# Holding a surface of mixed charge and grease

How does a small protein grip a surface that is partly charged and partly greasy? That is the problem here. The site offers positive arginines, a few acids, a serine and some hydrophobic side chains, all close together. A binder has to answer each with the right partner, without putting a charge where grease belongs.

The target is a Type I restriction-modification DNA specificity domain from Gammaproteobacteria, the kind of domain that helps such enzymes recognize their DNA sequence. The binder is a nanobody, a single antibody domain that usually binds through three loops: CDR1, CDR2 and CDR3. Every structure and every verdict here is computed; no assay stands behind any of it.

Target sequence: MPPISDEEKPFEIPANWEWVRFGTITTSRLGKMLDKAKNKGTPKKYIRNVNVQWDNISIDDVNEMKFEDNELSEFILRNGDLLICEGGEPGRCAIWNKPGEFYFQKALHRVRTFCNIPERILAIHLKNDSLNGRLANLFTGVTIKHLPGDKLQQYVIPLMPLNEQTNIIEKLNFLLDICDSLSKEIKSSQQTQLHLADALTDAAIN

Starting binder sequence: QVQLVESGGGLVQVGGSLRLSCVVSGSIFFMNRIGWYRQAPGKRREMVADILFDDLQIYAGSVKGRFTISRDNAKKTSYLQMNNVKPEDTGVYYCRLLTTGDYWGQGTQVTVSS

Predicted complex (target, then binder):
Amino acid sequence: MPPISDEEKPFEIPANWEWVRFGTITTSRLGKMLDKAKNKGTPKKYIRNVNVQWDNISIDDVNEMKFEDNELSEFILRNGDLLICEGGEPGRCAIWNKPGEFYFQKALHRVRTFCNIPERILAIHLKNDSLNGRLANLFTGVTIKHLPGDKLQQYVIPLMPLNEQTNIIEKLNFLLDICDSLSKEIKSSQQTQLHLADALTDAAIN
Amino acid sequence: QVQLVESGGGLVQVGGSLRLSCVVSGSIFFMNRIGWYRQAPGKRREMVADILFDDLQIYAGSVKGRFTISRDNAKKTSYLQMNNVKPEDTGVYYCRLLTTGDYWGQGTQVTVSS
């Protein structure tokens, strides 16, 4: 992969951090293409892009397609795998943590990191760059946007030292827990207000 | 430089057992998976068994229940225990390591005789 140019570095980073290309710290591949006429082997459950939301994976609606013995090691999902949408909303991602034997479709990149880098660090960068618009620079296509594997490999991110990665993840999880608790309290308060409105209405009629 | 050396091949009688070893030498240790493949004369190379980074074991249907893959990370070695061998198990057995690259050994011959 080519050296990272100054133009690819959107901001200054601390001296002990470094800019890296996604492909130098990961291994990735697209999933299997569904072809009911040509696919052979045993039916297996697989994940599509619609199952992958930001930071969440739903297995309520999964399909099956056939996989041959030689394909099982290539396409199996393991705990900690980062799944990234290739199309639909390119870059949308979540970490696989569901029990059971699942595989994945060509609409998804499966990403594993090297050197004990937490996949969550990569997921954070993908979400941030989706929100700030920088991820779109990697997309191809005019009407329907895609994030091809070669573009994903070239994606440039700032990488902090390993001990800071752990601290950042812990702090983020703490903040997200607070946000979740607040959201549940707001939802509960709104439900109480609705019940009170219903009771007052009932009282006024009767 | 990553190199894979298989050993333990040879002649074995139908119903017998044989243990193959694959020693990995060279630099870095990140293993997506390490496994065993085989090629019979006139046939394509086929997967026999894989062990993934998280120790999940995957077997071809034709060997399931008869062969066992294992590894010893301290020794950088993978093992294939072949039990109850059949004539169709005859072939050259290759060790494969998938890391950032895709590495193959030179192969070791296994011949099952009646």

Residues are numbered sequentially along each chain. Each variant is built from the best design so far. If it is predicted to be better, it takes over; if not, its mutations are dropped.

## Around the target's Arg78

In the F30V, F53D, D54S variant, the binder's predicted hold on the target is far weaker. In the starting design, Phe30 in CDR1 packs against the target's Phe114. In CDR2, Phe53 lies on the target's Arg78 and Arg112, and Asp54 forms a salt bridge with Arg78. The model cannot place the variant reliably, so there are no new contacts to read. Losing the negative charge at 54 probably hurts, but three mutations share the blame.

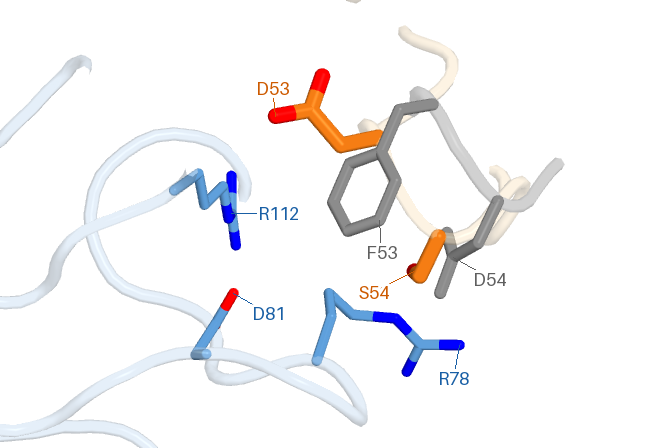
F53D and D54S on the binder, laid onto the earlier pose near target Arg78, Asp81 and Arg112; old side chains are gray, new ones orange and target residues blue. The close-ups each come from a single predicted structure, whose polar contacts are dashed; only those that persist from model to model count as bonds in the text.

Model says D50E with F53Y greatly weakens the interface with the target. Both swaps look gentle. Asp50, in CDR2, hydrogen-bonds to the target's Ser73, and glutamate keeps its charge but is longer. Tyrosine keeps the ring of Phe53 and adds a hydroxyl. Again the predicted pose is lost. Perhaps the spot beside Ser73 has little room for a longer side chain.

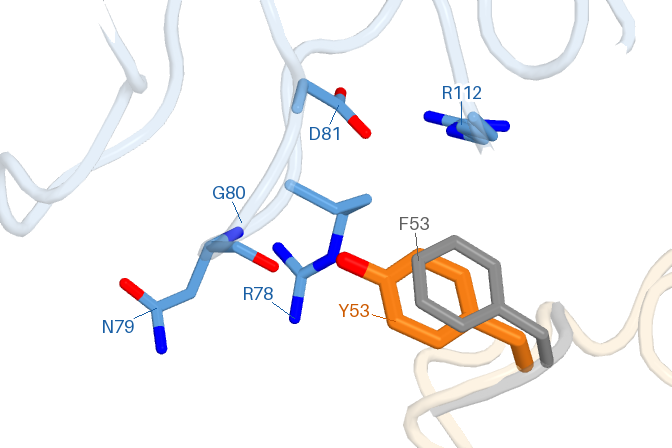
F53Y on the binder, laid onto the earlier pose near target Arg78, Asp81 and Arg112.

With D50Q, L52K and L56M in place, the binder is predicted to fall far short of the best design so far. All three sit in CDR2: Asp50 holds the target's Ser73, while Leu52 and Leu56 pack on its Arg78. No dependable pose survives. The likeliest problem is Lys52, which brings a positive charge up to a positive arginine, though the other changes may contribute.

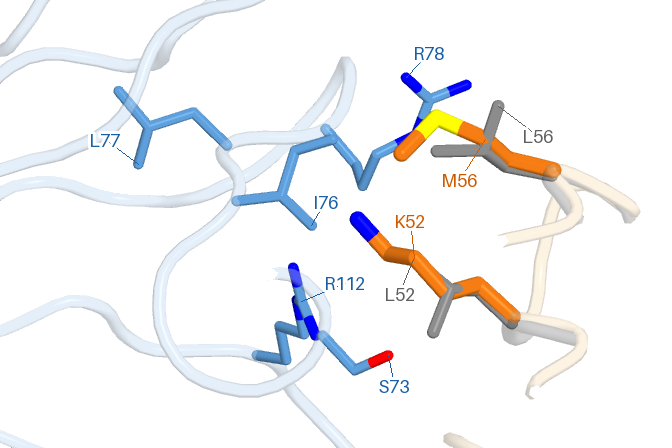
L52K and L56M on the binder, laid onto the earlier pose near target Ser73, Ile76 and Arg78.

## From Ser73 to the arginine pair

The binder with R33P and L56I should bind the target far less avidly than the best design so far. Arg33, in CDR1, packs on the target's Ser73 and forms a salt bridge with its Glu74; Leu56 rests on Arg78. The model loses its confident placement. Proline is short and rigid, so it probably reaches Ser73 poorly and may disturb the loop. L56I is the milder change, but it isn't tested alone.

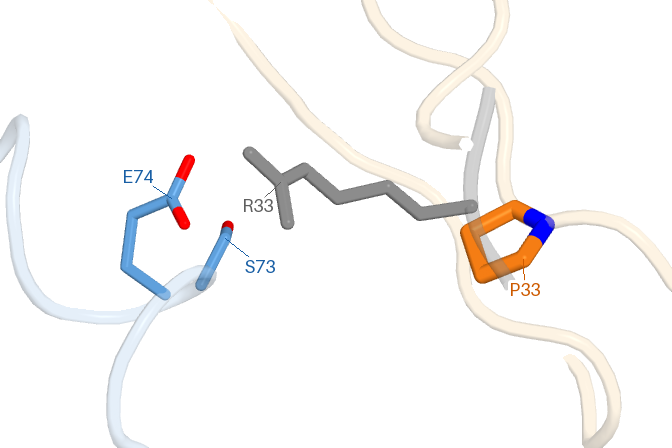
R33P on the binder, laid onto the earlier pose near target Ser73 and Glu74.

In the N32D, R33Y, L56W variant, the binder's predicted hold on the target is stronger. Asn32, in CDR1, makes only slight contact with the target's Thr27 and Arg112; Asp32 forms salt bridges with Arg110 and Arg112. Tyr33 gives up the salt bridge to Glu74 but still packs on Ser73. Trp56 covers Ile76 as well as Arg78, and the binder's Phe30 now also touches Thr27. A new negative charge facing two arginines is a plausible cause, but the mutations arrive together. All three carry forward.

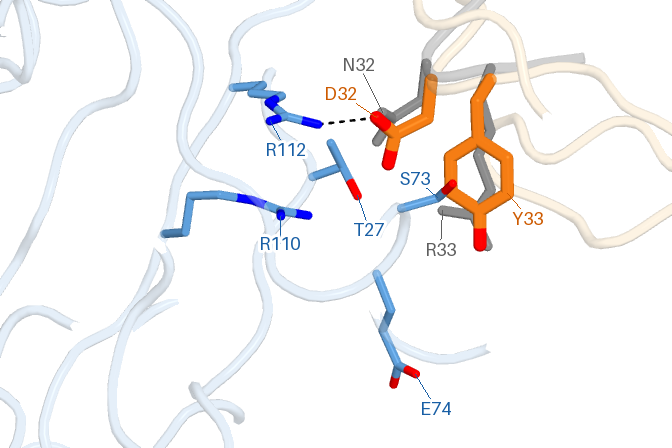
N32D and R33Y on the binder, near target Thr27, Ser73, Glu74, Arg110 and Arg112.

Model says D32E, L52K and T100S together greatly weaken the interface with the target. Asp32 holds the target's Arg110 and Arg112, Leu52 packs on Arg78, and Thr100, in CDR3, packs on Phe114. None of these contacts can be traced in the variant, whose pose is unreliable. Lysine once more meets Arg78, like charge against like. D32E keeps the charge but lengthens the side chain, and its share is unknown.

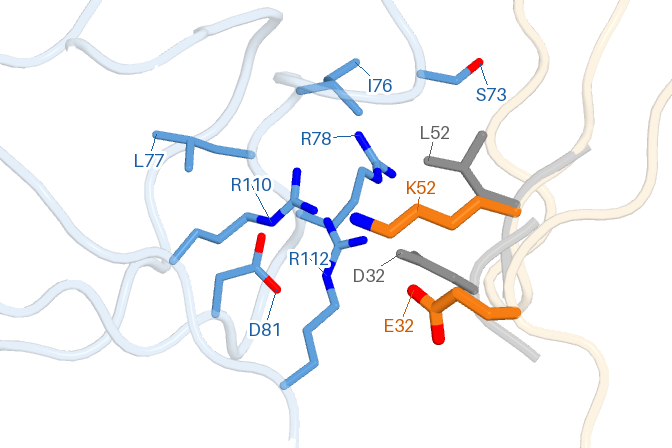
D32E and L52K on the binder, laid onto the earlier pose near target Arg78, Arg110 and Arg112.

## Phe114 and the Leu72 to Ile76 patch

With F29S and I58D in place, the binder is predicted to do far worse than the best design so far. Phe29, in CDR1, packs on the target's Phe114. Ile58, in CDR2, packs on Leu72, Ser73 and Ile76. The variant has no trustworthy pose. Both mutations swap grease for polarity, and a charged aspartate is probably a poor neighbor for Leu72 and Ile76.

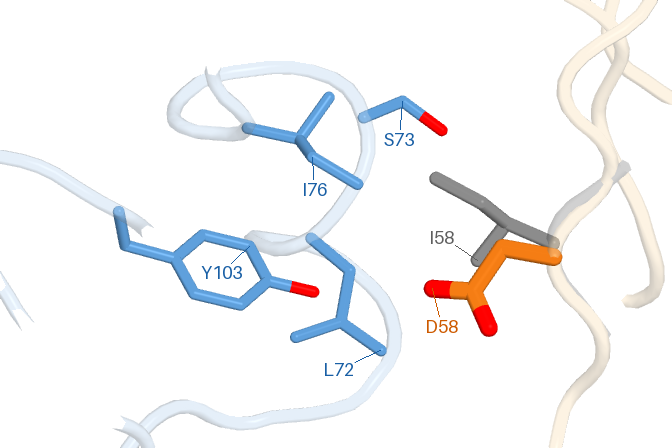
I58D on the binder, laid onto the earlier pose near target Leu72, Ser73 and Ile76.

The binder with F30Y, D32A and D50E should bind the target far less avidly than the best design so far. Phe30 packs on the target's Thr27, Arg112 and Phe114; Asp32 pairs with Arg110 and Arg112; Asp50 bonds to Ser73. The model settles on no clear arrangement. Alanine has no charge to offer the arginines, which is a likely part of the loss.

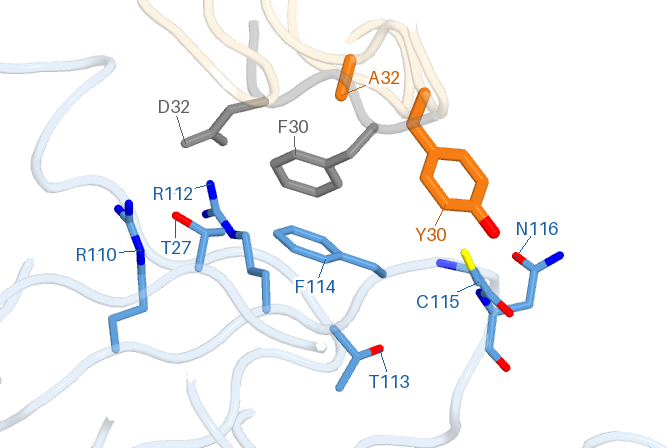
F30Y and D32A on the binder, laid onto the earlier pose near target Thr27, Arg110, Arg112 and Phe114.

In the Y33S, L52W, D54P variant, the binder's predicted hold on the target is far weaker. Tyr33 packs on the target's Ser73, Leu52 on Arg78, and Asp54 forms the salt bridge with Arg78. With the pose in doubt, nothing replaces them that we can read. Proline at 54 cannot supply the lost negative charge, and that probably matters, whatever serine and tryptophan add.

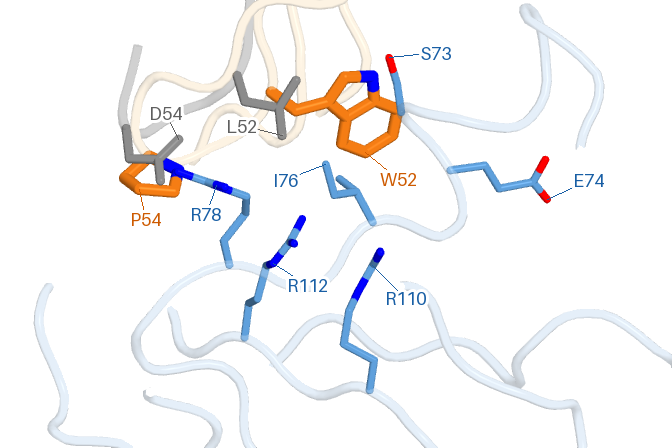
L52W and D54P on the binder, laid onto the earlier pose near target Ser73, Arg78 and Arg112.

Model says F30R, D50W and W56R together greatly weaken the interface with the target. Phe30 packs on Thr27, Arg112 and Phe114 of the target, Asp50 holds Ser73, and Trp56 covers Ile76 and Arg78. The model finds no firm pose. Two new arginines enter a region already rich in target arginines, so repulsion is a fair guess.

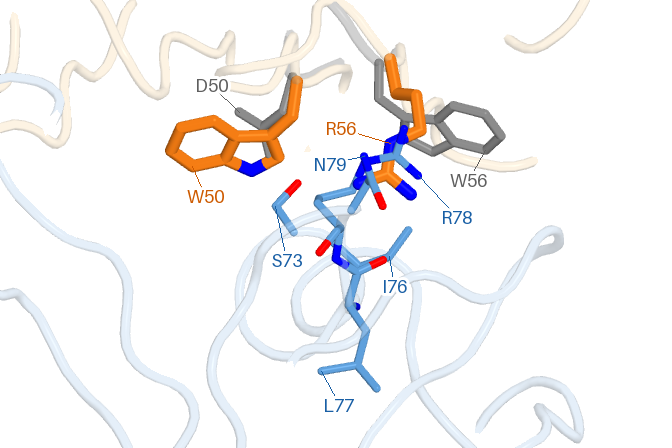
D50W and W56R on the binder, laid onto the earlier pose near target Ser73, Ile76 and Arg78.

With F30I and W56M in place, the binder is predicted to fall far behind the best design so far. This time there is a pose to read, and it has shifted. Ile30 keeps no lasting contact with the target, where Phe30 touched Thr27, Arg112 and Phe114. Met56 leaves Ile76 and Arg78 for the target's Glu101, and the binder's Ala60 loses Asp69. Both new side chains are hydrophobic but lack an aromatic ring, which may be what is missed.

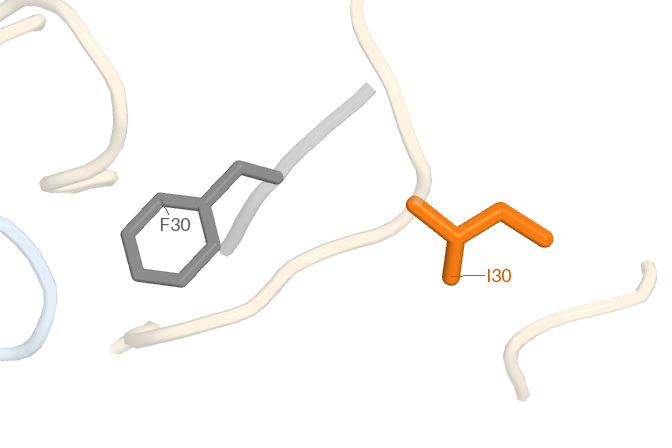
F30I, with the old binder laid onto the new pose; no target residue is close enough to be drawn.

The binder with W56D and I58W should bind the target far less avidly than the best design so far. Trp56 lies on Ile76 and Arg78 of the target, and Ile58 on Leu72, Ser73 and Ile76. An acid near Arg78 sounds attractive, yet the predicted placement falls apart. Tryptophan may simply be too large for position 58, though the pair can't be separated.

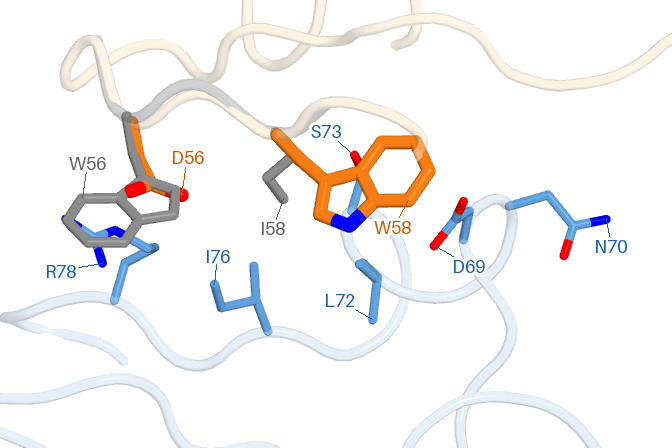
W56D and I58W on the binder, laid onto the earlier pose near target Leu72, Ser73, Ile76 and Arg78.

## The arginines and Phe114 again

In the D32F, D54Y variant, the binder's predicted hold on the target is far weaker. Asp32 pairs with Arg110 and Arg112 of the target, Asp54 with Arg78. Both become uncharged aromatics, and the model loses track of the interface. The simplest reading is that rings don't replace the missing negative charges.

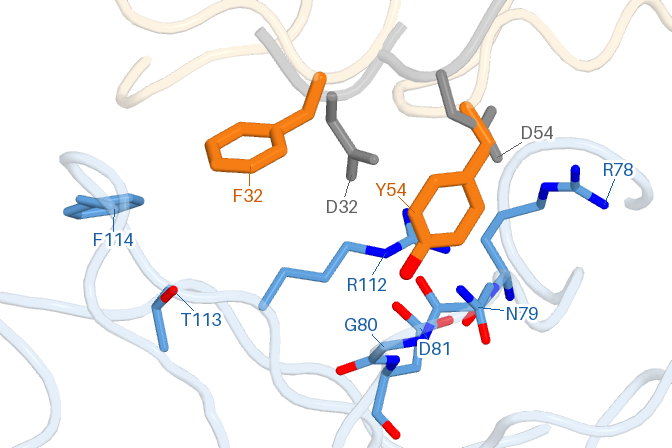
D32F and D54Y on the binder, laid onto the earlier pose near target Arg78, Arg112 and Phe114.

Model says D54W with T100W greatly weakens the interface with the target. Asp54 is the salt-bridge partner of the target's Arg78, and Thr100 packs on its Phe114. No credible pose remains. D54W removes a charge, while T100W puts a much larger side chain against Phe114; either could be at fault.

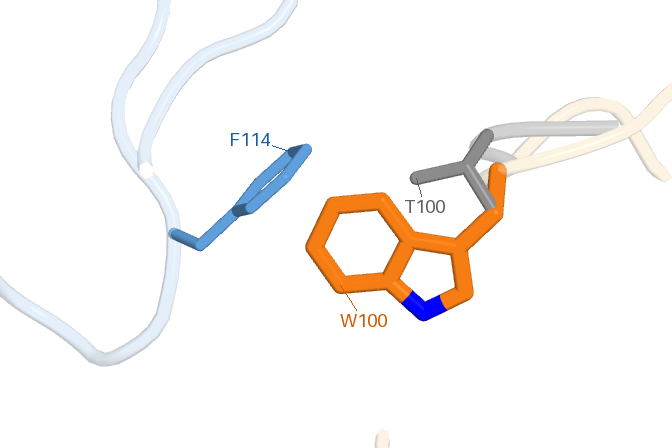
T100W on the binder, laid onto the earlier pose near target Phe114.

With F29W and W56Y in place, the binder is predicted to outperform the best design so far. Trp29 still packs on the target's Phe114, and Tyr56 still packs on Ile76 and Arg78. Ala60 drops its contact with Asp69. So the listed contacts don't explain the gain; what they show is one aromatic standing in for another at both positions. Both mutations carry forward.

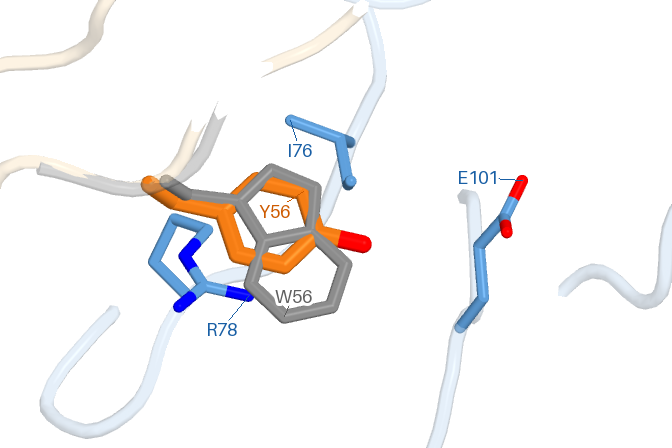
W56Y on the binder, near target Ile76, Arg78 and Glu101.

The binder with D54Y and Y56I should bind the target far less avidly than the best design so far. Asp54 forms the salt bridge with the target's Arg78, and Tyr56 packs on the same arginine and on Ile76. The pose is no longer dependable. Arg78 probably misses its negative partner, and perhaps the ring beside it too.

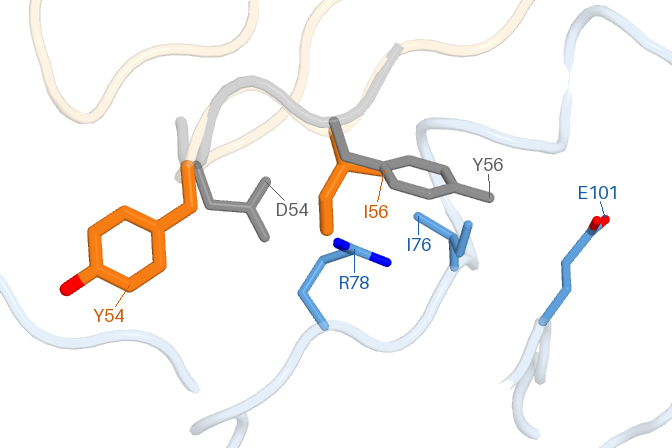
D54Y and Y56I on the binder, laid onto the earlier pose near target Ile76, Arg78 and Glu101.

In the F30G, I58K variant, the binder's predicted hold on the target is far weaker. Phe30 packs on Thr27 and Phe114 of the target, Ile58 on Leu72, Ser73 and Ile76. The model offers no secure pose. Glycine has no side chain to pack, and lysine probably sits badly against a hydrophobic patch.

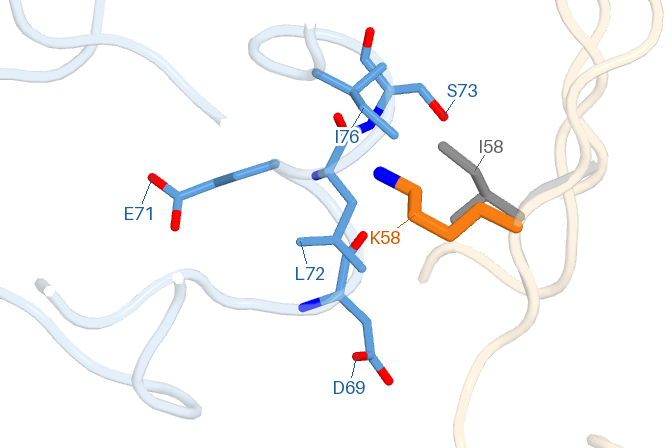
I58K on the binder, laid onto the earlier pose near target Leu72, Ser73 and Ile76.

## The whole interface

That is the last variant. The overall best is the design with F29W and W56Y added to N32D and R33Y, so position 56 has gone from leucine through tryptophan to tyrosine. It is predicted to bind far better than the starting design, with a confidently modelled interface.

Final binder sequence: QVQLVESGGGLVQVGGSLRLSCVVSGSIWFMDYIGWYRQAPGKRREMVADILFDDYQIYAGSVKGRFTISRDNAKKTSYLQMNNVKPEDTGVYYCRLLTTGDYWGQGTQVTVSS

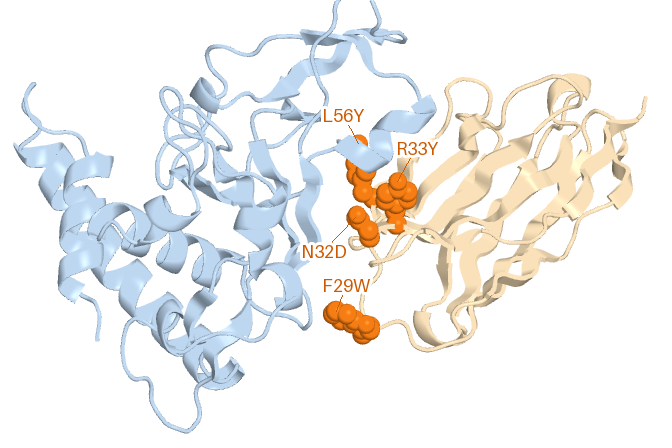
The whole final complex, with the target pale blue, the binder pale orange and the side chains that differ from the start shown as orange spheres.

## What this target wants from a binder

The predictions favor negative charge facing the arginines: Asp54 for the target's Arg78, Asp32 for Arg110 and Arg112. Every replacement tried at either aspartate comes out far worse, even D32E. Asp50, beside Ser73, looks just as particular, since glutamate, glutamine and tryptophan all fail there.

They also favor aromatics around this charged core: Trp29 and Phe30 near Phe114, Tyr33 on Ser73, Phe53 on Arg78 and Arg112, and Tyr56 on Ile76 and Arg78. Not every aromatic swap is safe, because the variants with F30Y and F53Y both lose. Ile58 suits its hydrophobic patch, while aspartate, lysine and bulky tryptophan all appear in failing variants. Leu52 and Thr100 are also best left alone on this evidence.

What to avoid is positive charge near Arg78, and small or rigid residues at position 33. Keep some doubt, though: no mutation here is tested alone, so these are patterns across combinations, and only an experiment can say whether the design binds.